The binder covers a mostly helical face of ATP synthase subunit delta from Alphaproteobacteria, where nonpolar side chains lie among charged and polar ones.

Target: MEEKIQVSSEVSRRYAKALFAIVKESSLEQKITKEIKELLKVFGENKEFNKLFNSPVLSSKNQIKLIDNLFSYRDSKLKKIKVSKNIFFYFKVLASNGKLKILIDSLYNFNNMIKLMQQEINVNVISAIPINETVMENINSILKGKTKKKINLSTVVDRSIIGGIILQTGSNLIDASLRSKILKINNVIKGAN

Starting minibinder: MRRRSSSSRRRRLRRRRRRRRRRLRRIRLEANGGDGELTPAEERVLEILLEAVMEDEEEELED

Predicted structure:
């Protein structure tokens, strides 16, 4: 019983790892992650999707038709869910191989992989002069307090910079996304006051 | 030590490569709807997904 559950979970995780690799190779991490979170909300609110995807009698050809009926990567006036082309291809590959039954679980697995990646942030500290351990501890505390994440600091001395300290992440999109979210929250609060 | 096992391994690799090409062609047609050429980025997406498909099938066969 548990070995069968582990095999099913491993299949779901295998495809989720492929989706994660696609996202990591593209500059679309935040966009695709947002789309997947919205999809999971829709699937949780509409149990019909779960029944459709988990039907044991669907052939791969019928699974492909189901994806074509439910989703589109183009603007459509039909009641179809618009997704990016990468997500559409992912769904079509699952359908082509008879794997729609693991579609929803694979999106949860993808989401967990994203969460684990975001719990650790590599931050490169670029400074004109060497940084002592006290300054490094202060930087670590500030970043950990604001992000609530494990911070891996590394330092680089670059005497060509104008001055001060430059903080550079391995993923600049994370820093930009946090700033954008903070600005949006502040604007809503100010508007309500 | 059996040197002939390398010849059997080459034959299995050729069969795997043929199977992989057929599945990639099928997936291209089904994902794109026969709408012509995919971009290099889209081709890369299908290659990554195809590897997951191939690994899934290989684990099933090892039963």
């Amino acid at each position: 019983m548990e070995e069968k559950i582990q095999v099913s979970s491993e299949v779901s995780r295998r495809y989720a790892k492929a989706l994660f690799a696609i996202v990591k190779e593209s500059s679309l991490e935040q966009k695709i992650t947002k789309e997947i979170k919205e999809l999971l909300k829709v699937f949780g609110e509409n149990k019909e999707f779960n029944k459709l995807f988990n039907s044991p009698v669907l052939s791969s050809k019928n699974q492909i038709k189901l994806i074509d009926n439910l989703f589109s990567y183009r603007d459509s006036k039909l009641k179809k869910i618009k997704v990016s082309k990468n997500i559409f291809f992912y769904f079509k590959v699952l359908a082509s191989n008879g794997k729609l039954k693991i579609l929803i679980d694979s999106l949860y697995n993808f989401n967990n992989m994203i969460k684990l990646m975001q719990q650790e942030i590599n931050v490169n500290v670029i400074s004109a002069i060497p940084i002592n351990e006290t300054v490094m501890e202060n930087i670590n505390s500030i970043l950990k307090g604001k992000t609530k994440k494990k911070i891996n600091l590394s330092t680089v001395v670059d005497r060509s910079i104008i001055g001060g300290i430059i903080l550079q992440t391995g993923s600049n999109l994370i820093d930009a996304s946090l700033r954008s979210k903070i600005l949006k929250i502040n604007n809503v609060i100010k508007g309500a006051n | 030590m059996r040197r002939r096992s390398s010849s059997s391994r080459r034959r299995r690799l050729r069969r795997r490569r043929r199977r992989r090409r057929r599945r990639l062609r099928r997936i291209r047609l089904e994902a794109n709807g026969g709408d012509g050429e995919l971009t290099p980025a889209e081709e890369r997406v299908l290659e990554i997904l195809l590897e997951a498909v191939m690994e899934d099938e290989e684990e099933e066969l090892e039963d």

All structures and outcomes here are computed predictions, not experimental results. Each design changes the binder and is compared with the parent sequence, the best so far.

## Design 1

Q: I48, in binder helix 2, packs against target A18, A21 and I22. How does predicted affinity respond to I48V?

A: It falls sharply, and no reliable pose emerges. Valine is one carbon shorter and probably underfills this nonpolar patch.

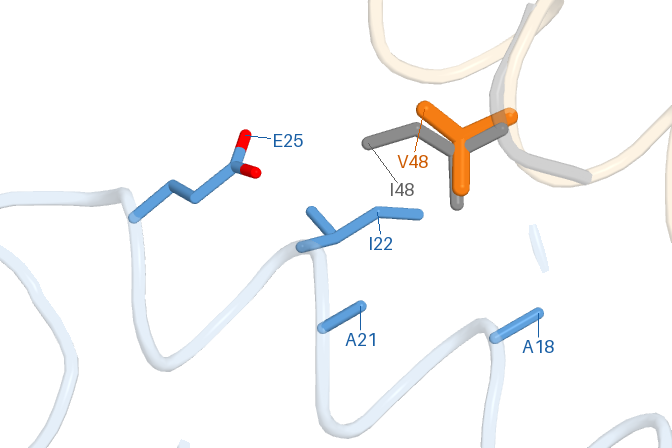
I48V near target A18, A21, I22 and E25, with the old side chain gray, the new one orange and target residues blue. Only one of the repeated predictions is pictured each time, with dashes for its possible hydrogen bonds; a bond that most other predictions lack is treated as absent in the text.

## Design 2

Q: E55, in binder helix 2, grazes target R14. Is E55Q predicted to bind better, worse or the same?

A: About the same. Glutamine also grazes target R14, while binder R26 gains a hydrogen bond to target S96's backbone and binder L38 meets target F89. The charge seems dispensable. The parent sequence stays.

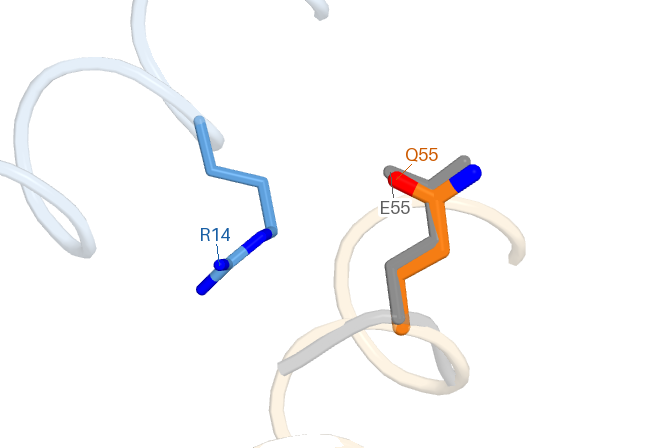
E55Q near target R14.

## Design 3

Q: R26, in binder helix 1, lightly brushes target S60 and S96. Would R26I be expected to raise or lower binding?

A: Neither, most likely, so it is not kept. Isoleucine only skims target S96, suggesting a peripheral position.

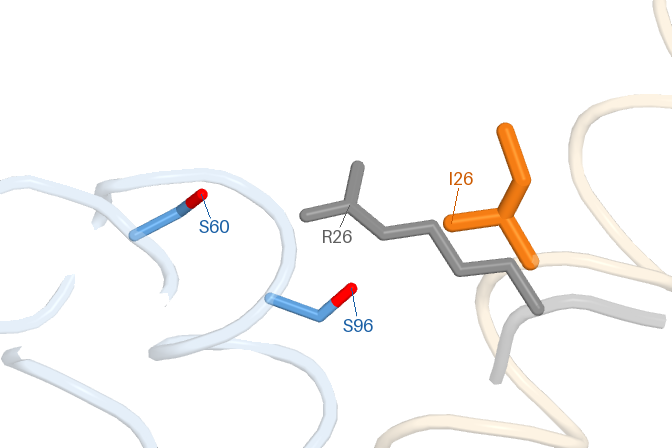
R26I near target S60 and S96.

## Design 4

Q: Binder E55 makes only glancing contact with target R14. Is predicted binding preserved, improved or reduced by E55D?

A: Greatly reduced, with no dependable pose. Aspartate keeps the charge but is shorter and less helix-friendly, which may matter in this parent sequence.

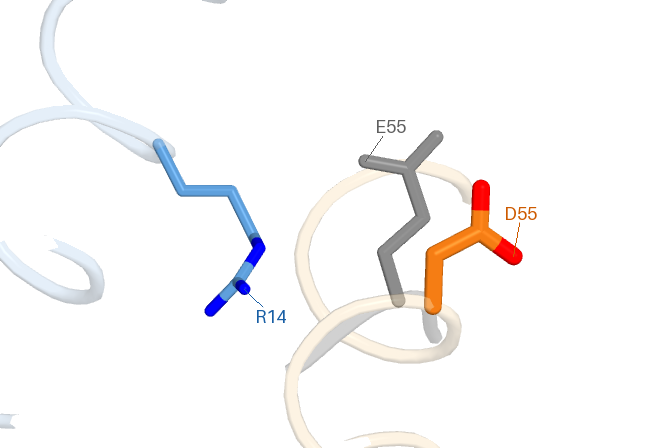
E55D overlaid on the parent pose, near target R14.

## Design 5

Q: At the same light contact with target R14, does E55N impair predicted binding?

A: Yes, severely, and the placement is uncertain. Both short side chains fare badly here while glutamine is tolerated, pointing to length or helix preference over charge.

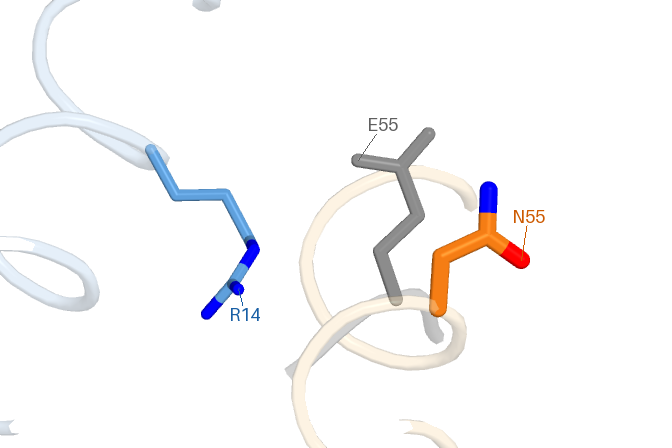
E55N overlaid on the parent pose, near target R14.

## Design 6

Q: E59, in binder helix 2, forms a salt bridge with target R14. In what direction, if any, would E59A move predicted binding?

A: Upward, and E59A enters the parent sequence. Alanine hardly reaches target R14, while binder L38 gains contact with target F89. The bridge may be redundant, since binder D56 also pairs with that arginine, and alanine favors helices.

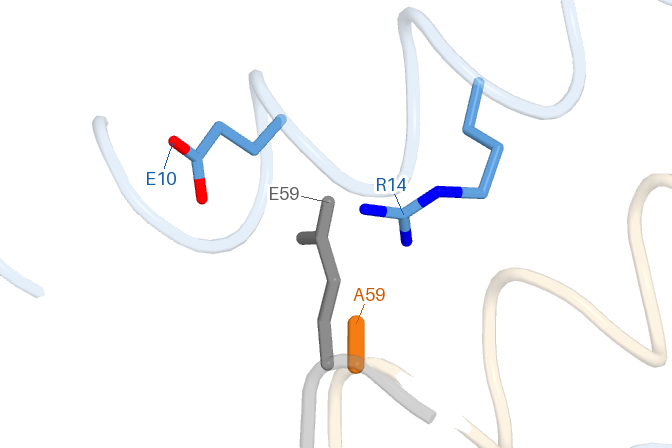
E59A near target E10 and R14.

## Design 7

Q: E57, in binder helix 2, just reaches target N97. What does E57K do to predicted affinity?

A: It holds about steady, and the change is dropped. Lysine's contact is equally faint, so charge appears to matter little here.

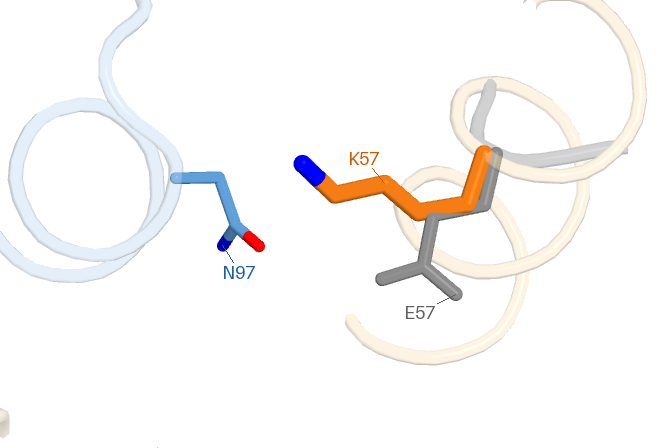
E57K near target N97.

## Design 8

Q: In binder helix 2, L49 packs against target I22, Y90 and V93. D56 forms salt bridges with target R14 and K99, and both packs against and hydrogen-bonds to target Y15. Is L49M/D56S predicted to bind better, worse or the same?

A: Far worse, without a trustworthy pose. Serine cannot form salt bridges, and methionine may fit less snugly, but their effects cannot be separated.

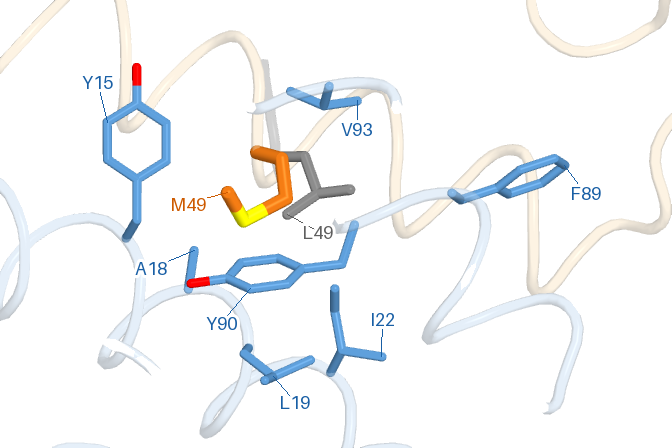
L49M overlaid on the parent pose, near target residues including I22, F89, Y90 and V93.

## Design 9

Q: Binder E55 now rests against target R14. Would E55G be expected to raise or lower binding?

A: Lower it, most likely. Glycine scarcely contacts target R14, and binder D56 loses its hydrogen bond to target Y15. A more flexible helix may unsettle that neighbor.

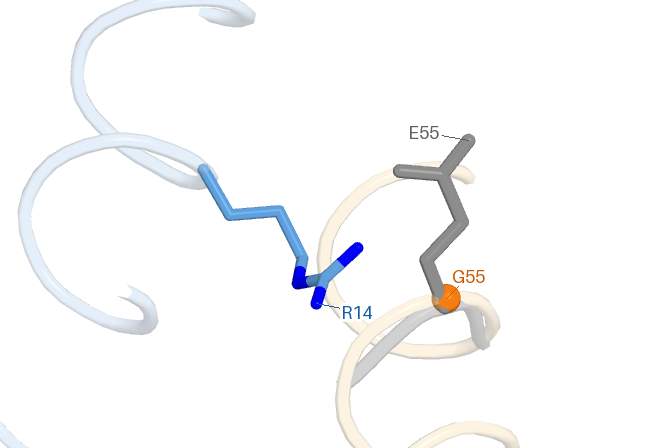
E55G near target R14.

## Design 10

Q: Binder D56 engages target R14, Y15 and K99. Is predicted binding preserved, improved or reduced by D56A?

A: Greatly reduced, with no reliable pose. Alanine offers neither salt bridges nor a side-chain hydrogen bond. Losing this carboxylate could also explain design 8.

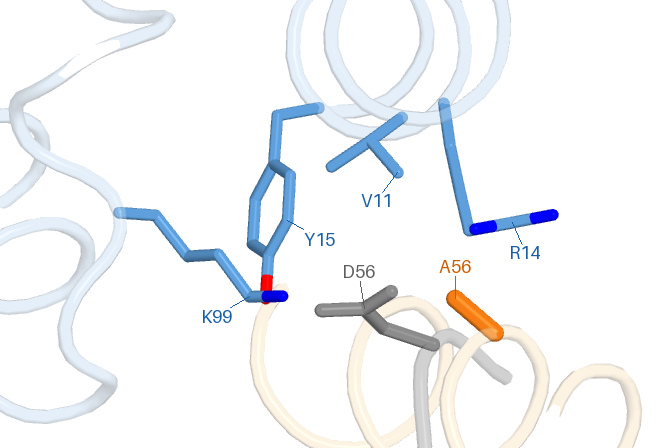
D56A overlaid on the parent pose, near target V11, R14, Y15 and K99.

## Design 11

Q: A31, in binder helix 1, packs against target F89. Does A31R impair predicted binding?

A: Yes, severely. Arginine finds no stable contact. Binder D35 meets target R74, but binder I27 leaves target V93, and binder E30 loses hydrogen bonds to target K92 and S96. A positive charge probably suits this lysine-flanked aromatic patch poorly.

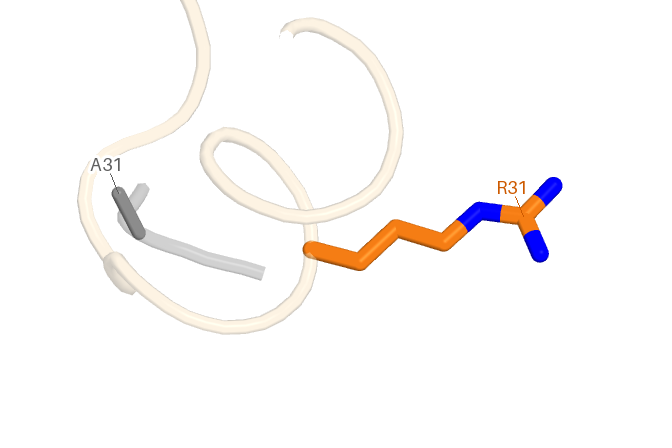
A31R, with the old binder overlaid on the new pose.

## Design 12

Q: R28, in binder helix 1, has no lasting target contact. Which way, if any, would R28M move predicted binding?

A: Upward, and R28M is kept. Methionine packs against target F89, plausibly burying more of the ring. Helix 1's contacts rearrange: R23 hydrogen-bonds to target N97, L24 takes over target V93, and I27 moves to target K92. Binder E30 loses its contact with target I64 and its backbone bond to target K92.

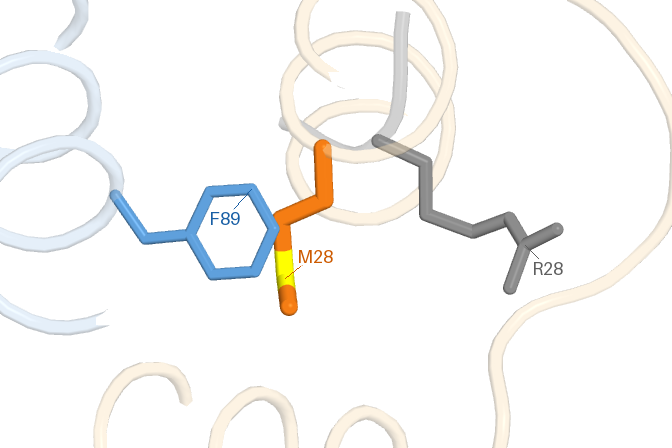
R28M near target F89.

## Design 13

Q: E42, in binder helix 2, forms a salt bridge with target K85 and packs against target F89. How does predicted affinity respond to E42D?

A: It holds about steady, so the parent sequence stays. Aspartate retains both contacts, though binder N32 loses a hydrogen bond to target K85. Either acid seems long enough.

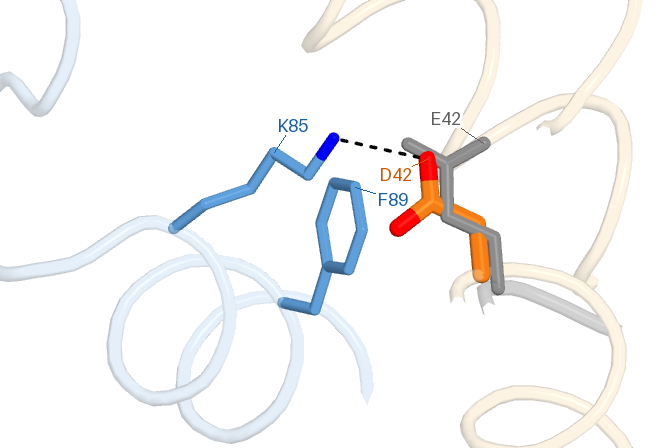
E42D near target K85 and F89.

## Design 14

Q: In binder helix 1, R20 has no persistent target contact, while A31 packs against target F88 and F89 and makes a backbone hydrogen bond to target Y73. Is R20N/A31I predicted to bind better, worse or the same?

A: Better, and both changes are kept. N20 makes no steady contact, whereas I31 packs against target Y73, K85, F88, F89 and K92. Binder L24 and I27 gain target F89 as binder E42 leaves it, and binder R23 hydrogen-bonds to target S96. Nonpolar bulk plausibly fills the patch, but neither change is tested alone.

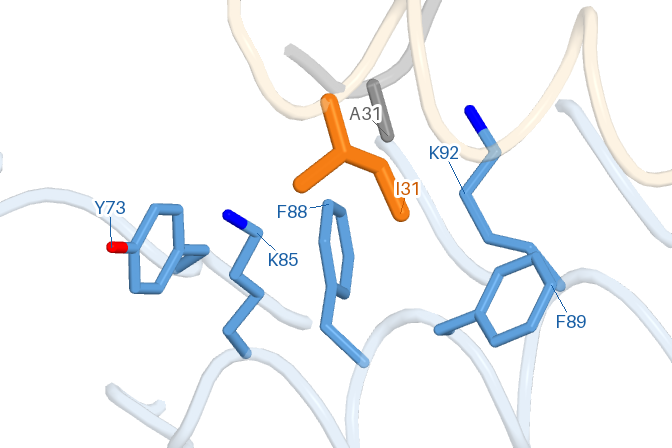
A31I near target Y73, K85, F88, F89 and K92.

## Design 15

Q: Binder loop residue D35 has no stable target contact, and binder E55 lies against target R14. Would D35S/E55D be expected to raise or lower binding?

A: Neither, most likely, and the pair is dropped. S35 finds no steady partner, and D55 still packs against target R14. Unlike in design 4, aspartate is tolerated, perhaps because the interface is now better supported elsewhere.

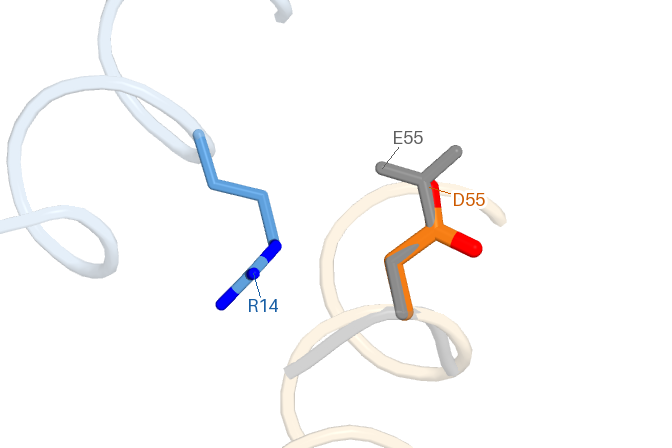
E55D near target R14.

## Design 16

Q: R12, in binder helix 1, lacks steady target contact, while binder E55 packs against target R14. Is predicted binding preserved, improved or reduced by R12E/E55D?

A: Preserved, and the parent sequence stays. E12 makes no lasting contact, and D55 keeps its packing. Tolerance alongside two different changes suggests that aspartate's cost depends on the parent sequence.

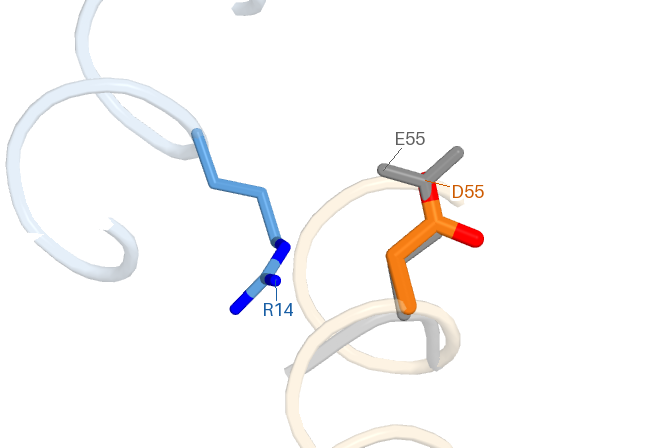
E55D beside target R14.

## Design 17

Q: L46, in binder helix 2, grazes target F89. Does L46V impair predicted binding?

A: No, it is about the same, and the change is not kept. Valine packs against target F89, and the contacts do not explain why this brings no gain.

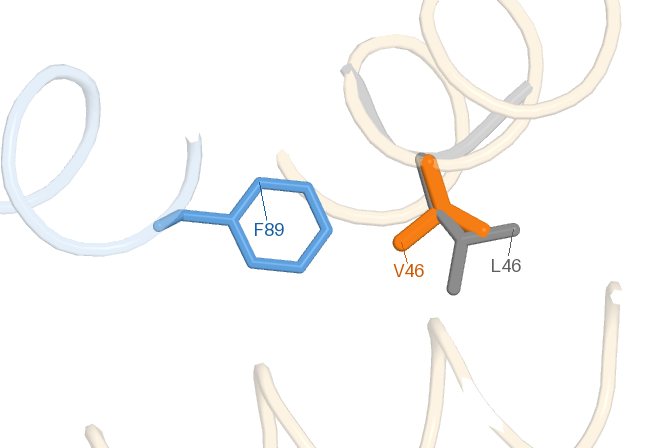
L46V near target F89.

## What the target wants

The best design is design 14, which carries R20N/R28M/A31I/E59A and is predicted to bind far better than the start, with a confidently modelled interface.

Final sequence: MRRRSSSSRRRRLRRRRRRNRRRLRRIMLEINGGDGELTPAEERVLEILLEAVMEDEEAELED

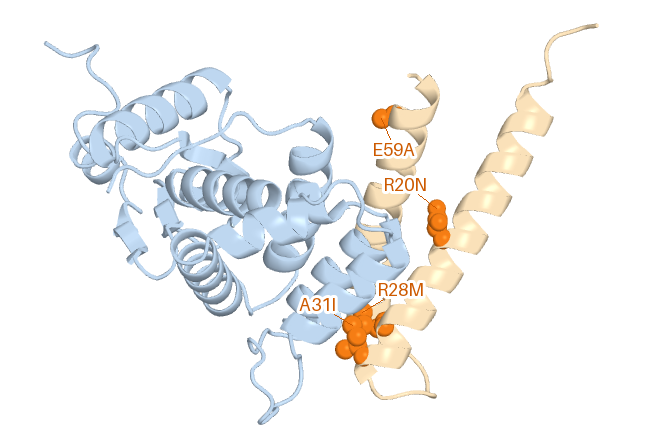
The final complex, with the target pale blue, the binder pale orange and side chains that differ from the start as orange spheres.

The predictions favor nonpolar packing around target F89, supplied by binder L24, I27, M28, I31, V45 and L49. They also favor isoleucine over valine at binder position 48, against target A18, A21 and I22.

Among polar contacts, they favor keeping binder D56 among target R14, Y15 and K99, while either acid at binder position 42 serves target K85. The salt bridge from binder position 59 appears expendable, and positions 26 and 57 tolerate the changes tried.

The predictions disfavor arginine at binder position 31 and loss of the acid at 56. At 55, glutamate or glutamine looks safest: glycine and asparagine fare worse, and aspartate is tolerated only in later designs.